Biochemist: Our target is an Acinetobacter restriction endonuclease, or possibly one domain of it. Where does our 63-residue minibinder sit?

Target: MHMPNGYQISMLFQNFIRTNHDIIQANESEFDFLDRCAWPKAQHMRSLLEQCLNNYPVIEQPEIIARLKSGDPRQFTSTTFELLLHQYLINQNFTLSPHPELANDSAKRPDFLVTCPDGNQFYLEAICTSESDGKNDSTG

Starting binder: MEITKAKDGLPLVRITIEEFEELLERFLESGDDTSKLVKEYFIAYFELMPDGPFKNISKKYLK

Structural biologist: Its second strand pairs with the target strand spanning Tyr123 to Ile127, while its helices cover a largely hydrophobic surface including target Met45, Leu84 and Tyr88. All structures and binding effects here are predictions, not experimental findings.

Biochemist: Take Y45F+P53I+N56D. Binder Tyr45 in helix 2 touches target Met45, loop Pro53 meets target Pro73 and Thr77, and Asn56 in helix 3 grazes target Glu131 and Asp133. Should this candidate bind worse?

Structural biologist: No, it should bind about the same, so the start remains our working design. Phe45 adds target Phe76, Ile53 switches to target Arg74 and Asp56 has no lasting partner. With contacts also lost elsewhere, the changes may cancel.

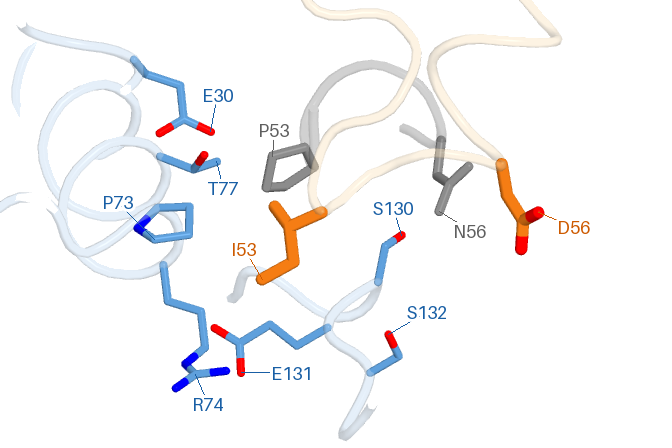
P53I+N56D near target Pro73, Arg74 and Glu131, with old side chains gray, new ones orange and target residues blue. These views use one predicted model apiece and draw its polar contacts as dashes; the description keeps to bonds found in a majority of the models.

Biochemist: Binder loop residue Met49 touches target Ile24, Glu30, Phe33, Leu34 and Met45. Does M49F strengthen binding?

Structural biologist: No, predicted binding is similar, so methionine stays. The ring keeps those partners except Leu34, apparently doing the same hydrophobic job.

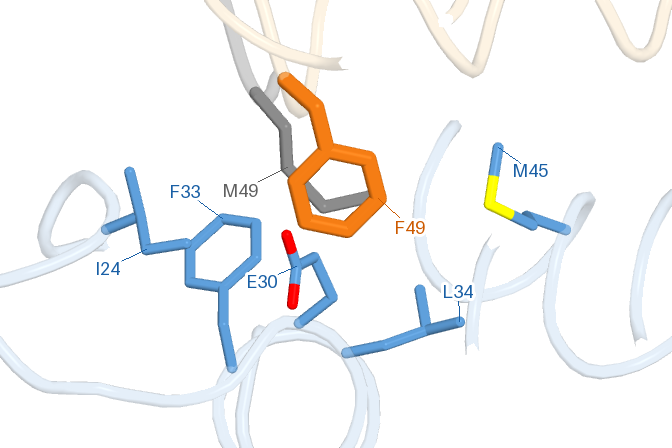
M49F amid target Ile24, Phe33 and Met45.

Biochemist: Ser35, in binder helix 2, grazes target Tyr88. How does S35A change binding?

Structural biologist: It boosts predicted binding and joins the working design. Alanine also only grazes Tyr88, so contacts don't explain the gain; its preference for helices might.

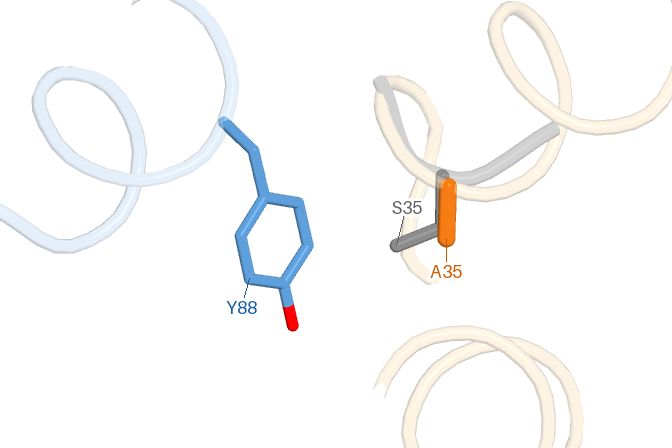
S35A beside target Tyr88.

Biochemist: In that helix, Phe42 rests on target Leu84 and Glu47 forms a salt bridge with target Lys41. Should F42L+E47N bind worse?

Structural biologist: No, about the same is expected, and we keep neither. Both new side chains only brush their partners, suggesting the original contacts contribute little.

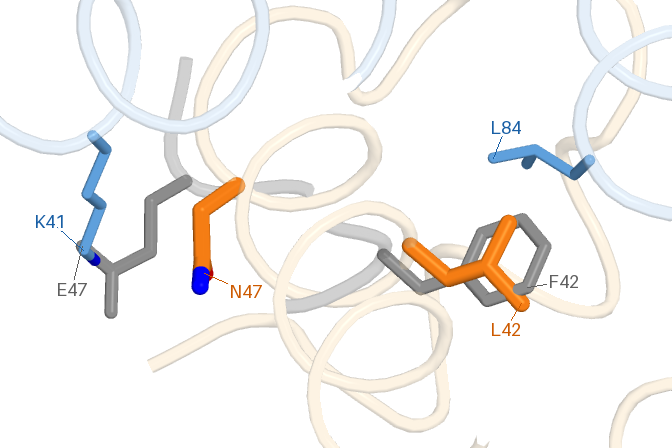
F42L+E47N with target Leu84 and Lys41.

Biochemist: Also in helix 2, Leu37 touches target Leu48 and Val38 touches target Leu84. Does L37R+V38I bring stronger binding?

Structural biologist: Yes, stronger binding is predicted, and both carry forward. Arg37 makes a backbone hydrogen bond with target His44 and also bonds to target Gln51, while Ile38 spans target Leu84 and Tyr88. The polar reach, the fuller packing or both could be responsible.

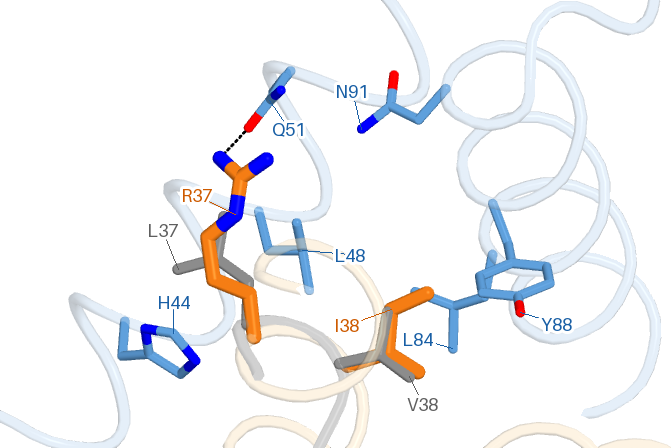
L37R+V38I near target His44, Gln51, Leu84 and Tyr88.

Biochemist: Binder Glu18 in helix 1 and Thr34 in helix 2 hydrogen-bond to target Thr129 and Asn91, respectively; Pro53 meets target Pro73 and Thr77. What does E18R+T34D+P53L do?

Structural biologist: It leaves modelled binding as is, so we pass. Arg18 loses its partner, Asp34 keeps its bond and adds target Tyr88, and Leu53 adds target Arg74, perhaps an even trade.

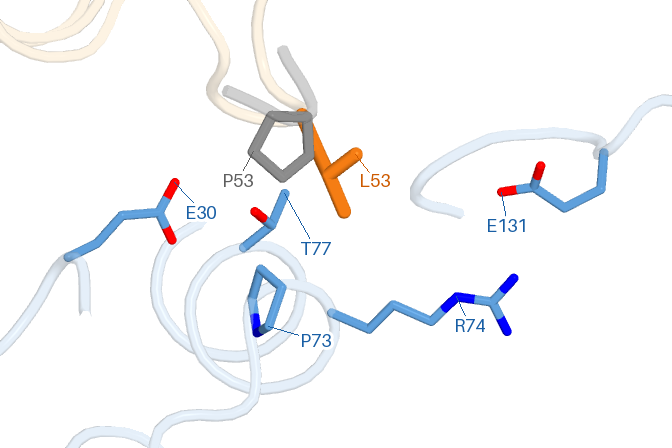
P53L near target Pro73, Arg74 and Thr77.

Biochemist: Lys55, in binder helix 3, has no regular target partner. Should K55N bind worse?

Structural biologist: No, it should match the working design, which stands. Asparagine finds no partner either, which probably explains it.

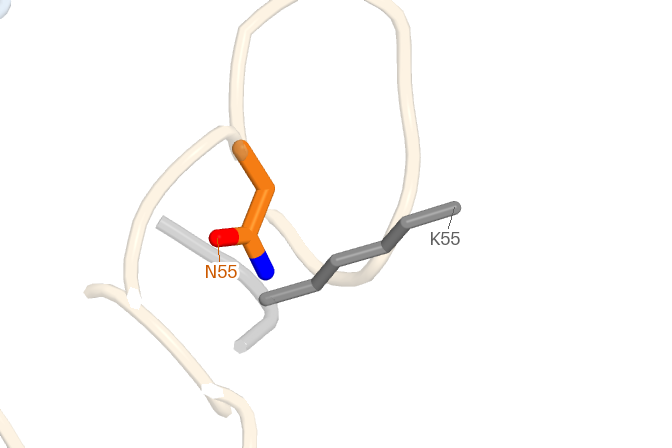
K55N, with the old binder overlaid on the new pose and no target residue close enough to draw.

Biochemist: Binder Pro11 touches target Phe122 and pairs with the Tyr123 backbone. Thr34 bonds to target Asn91, and Leu48 in helix 2 meets target Phe33, Trp39, Lys41 and Ala42. Does P11Q+T34N+L48F strengthen binding?

Structural biologist: No, predicted binding weakens, so we drop it. Gln11 loses Phe122, Asn34 bonds to the Asn91 backbone, and Phe48 trades Trp39 for target Leu34 and Met45. The binder shifts, losing its Arg37 hydrogen bonds. The bulkier ring might displace it, but no mutation is isolated.

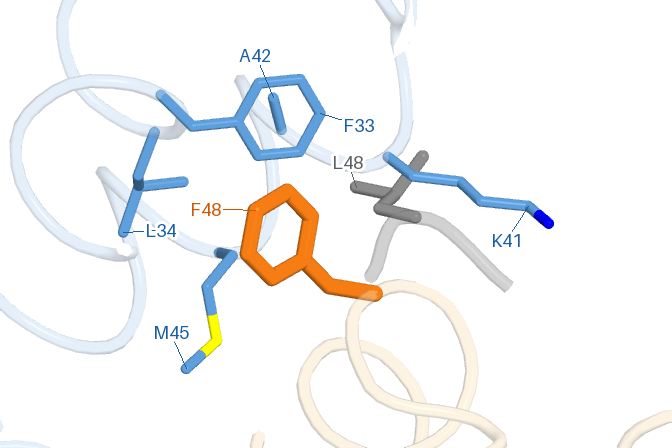
L48F near target Phe33, Lys41 and Met45, with the old binder overlaid on the new pose.

Biochemist: Leu24, in binder helix 1, lies against target Tyr88. How does L24R change binding?

Structural biologist: It erodes predicted binding, so leucine stays. Arginine makes no lasting contact, and binder Phe20 loses target Leu84. A charge probably suits this hydrophobic patch poorly.

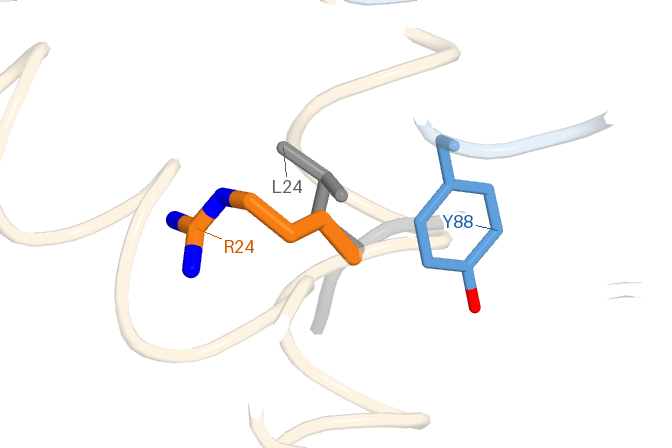
L24R beside target Tyr88.

Biochemist: Phe27, in the same helix, also touches target Tyr88. Should F27Y bind worse?

Structural biologist: No, about the same is predicted, so we leave it. Tyrosine adds target Gln92, but presumably its ring does much the same work.

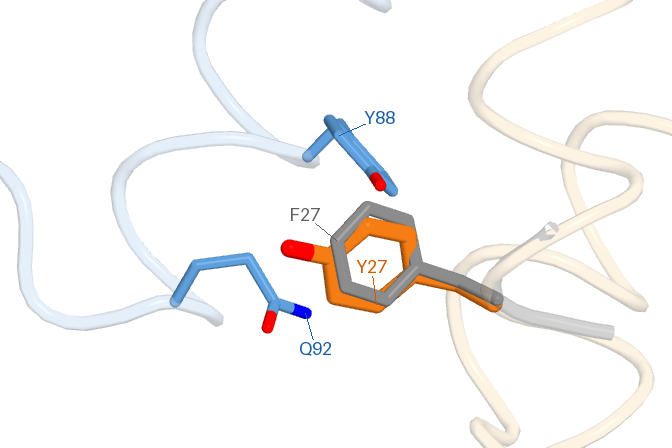
F27Y with target Tyr88 and Gln92.

Biochemist: Binder Ile15, on the paired strand, touches target Leu124. In helix 2, Tyr41 meets target Met45, Leu48, Leu49, Thr80 and Leu84, while Ile43 grazes target Lys41. Does I15Y+Y41F+I43L strengthen binding?

Structural biologist: No, modelled binding weakens, and we discard it. Tyr15 stays paired and adds target Leu85, Phe41 keeps its partners, and Leu43 disengages. Binder Leu24 loses target Tyr88, so Tyr15 may crowd the interface, though the missing Tyr41 hydroxyl could also matter.

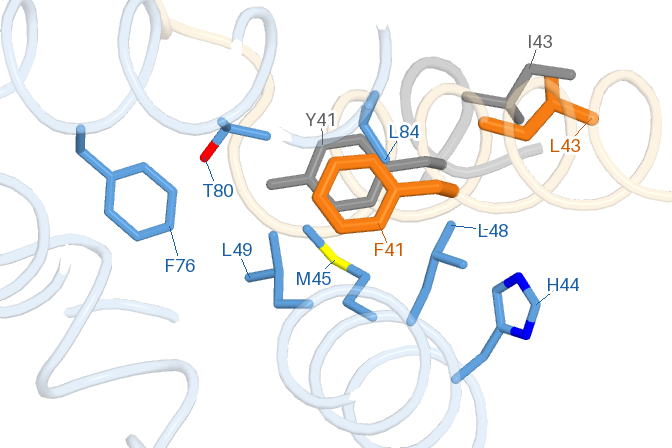
Y41F+I43L near target Met45, Leu48, Thr80 and Leu84.

Biochemist: In helix 1, Phe20 nestles among target Phe81, Leu84, Leu85 and Tyr88, and binder Phe27 shares Tyr88. What does F20V+F27M do?

Structural biologist: It sharply erodes predicted binding and is rejected. Val20 reaches only Phe81, and although Met27 keeps Tyr88, binder Leu24 and Ile38 lose it. An underfilled pocket at position 20 seems likeliest, but Met27 may contribute.

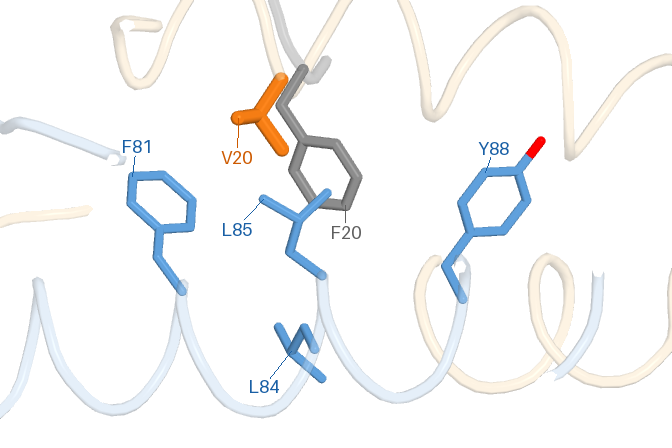
F20V amid target Phe81, Leu84, Leu85 and Tyr88.

Biochemist: Ala6, on binder strand 1, touches target Tyr123. Should A6W bind worse?

Structural biologist: No, it should bind similarly, so alanine stays. Tryptophan adds target Leu102 and Pro110, perhaps too peripheral to help.

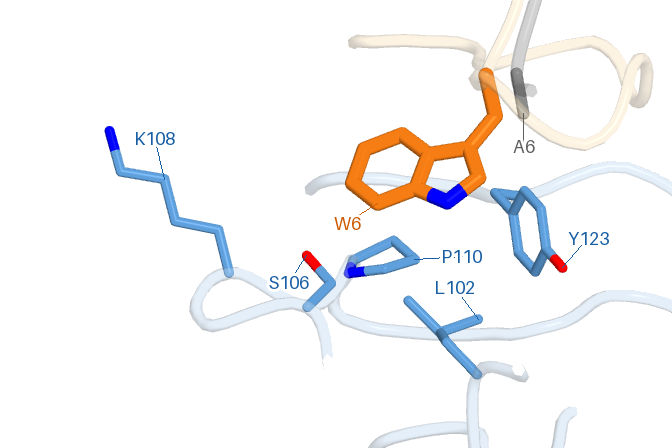
A6W near target Leu102, Pro110 and Tyr123.

Biochemist: Binder Tyr45 still touches target Met45. Does Y45F alone bring stronger binding?

Structural biologist: No, computed binding matches the working design, which stands. Phenylalanine again adds target Phe76, and the hydroxyl seems dispensable.

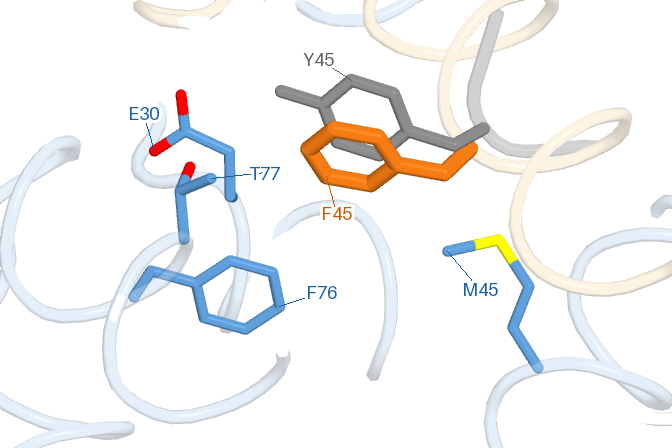
Y45F with target Met45 and Phe76.

Biochemist: Binder Glu47 pairs with target Lys41, and Pro53 rests on target Pro73 and Thr77. How does E47R+P53V change binding?

Structural biologist: It leaves predicted binding as is, and neither carries forward. Val53 keeps both partners; Arg47 touches Lys41 without the salt bridge, again suggesting that bridge matters little.

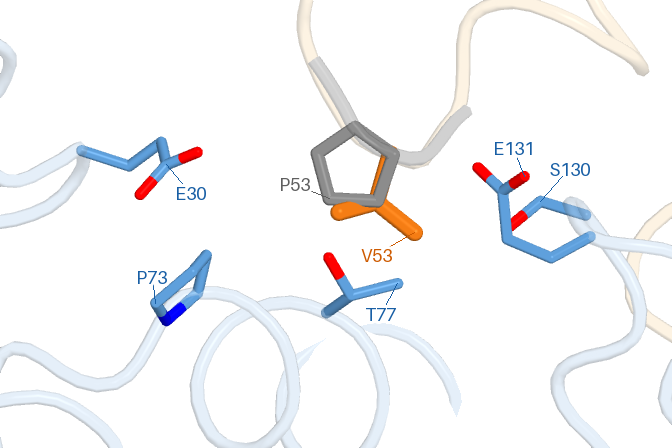
P53V near target Pro73 and Thr77.

Biochemist: Arg14, on binder strand 2, touches target Ile127 and forms a salt bridge with target Glu125. Should R14H bind worse?

Structural biologist: No, about the same is expected, so arginine stays. Histidine touches both without the bridge; backbone pairing probably matters more here.

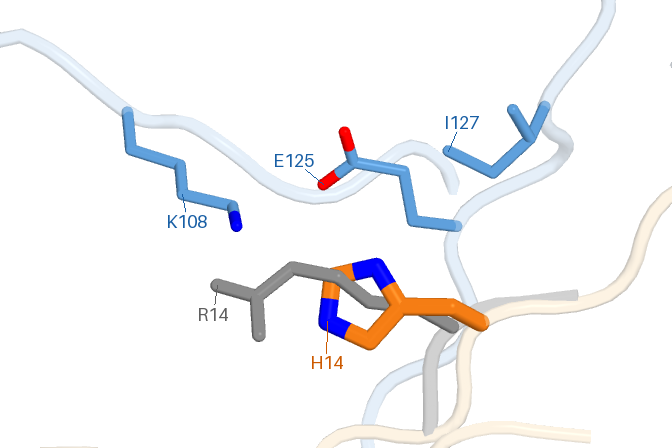
R14H beside target Glu125 and Ile127.

Biochemist: Binder Phe27 touches target Tyr88, Thr34 bonds to target Asn91, and Tyr45 meets target Met45. Does F27S+T34L+Y45M strengthen binding?

Structural biologist: Yes, stronger binding is predicted, and we keep all three. Ser27 and the binder's Leu23 backbone hydrogen-bond to Tyr88, Leu34 lies against target Gln87 and Asn91, and the new methionine retains target Met45. Serine may give Tyr88 room to settle, but the credit can't be divided.

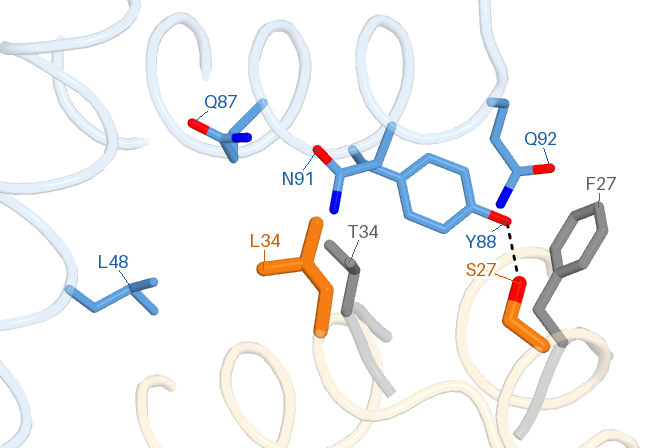
F27S+T34L near target Gln87, Tyr88 and Asn91.

Biochemist: Which design is best overall?

Structural biologist: That one, carrying F27S+T34L+S35A+L37R+V38I+Y45M. It has a confidently modelled interface and is predicted to bind far better than the start.

Final binder: MEITKAKDGLPLVRITIEEFEELLERSLESGDDLAKRIKEYFIAMFELMPDGPFKNISKKYLK

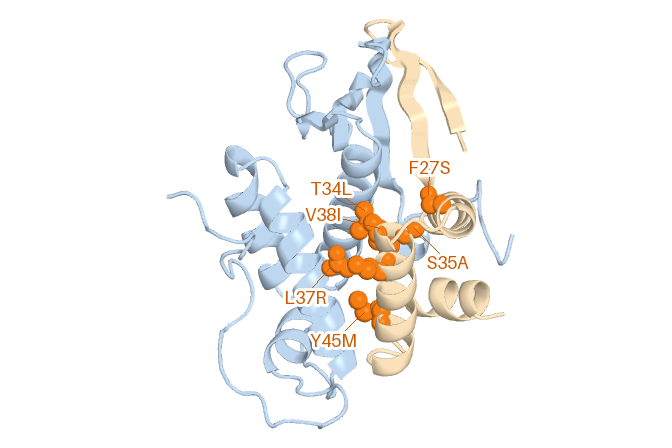
The final complex, with the target pale blue, the binder pale orange and side chains differing from the start as orange spheres.

Biochemist: So what does this target want?

Structural biologist: The predictions favor backbone pairing through binder positions 11, 13 and 15, beside a hydrophobic core: a large ring at 20, leucine at 24, and Tyr41 spanning the target's helices. They also favor alanine at 35, long polar Arg37 together with branched Ile38, and small polar Ser27 combined with nonpolar Leu34 and Met45.

They disfavor arginine at 24 and combinations that shrink position 20 or put aromatic rings at 15 or 48. The salt bridges from 14 and 47 appear dispensable, and extra bulk at 6, 49 or 53 brings no predicted gain in these candidates.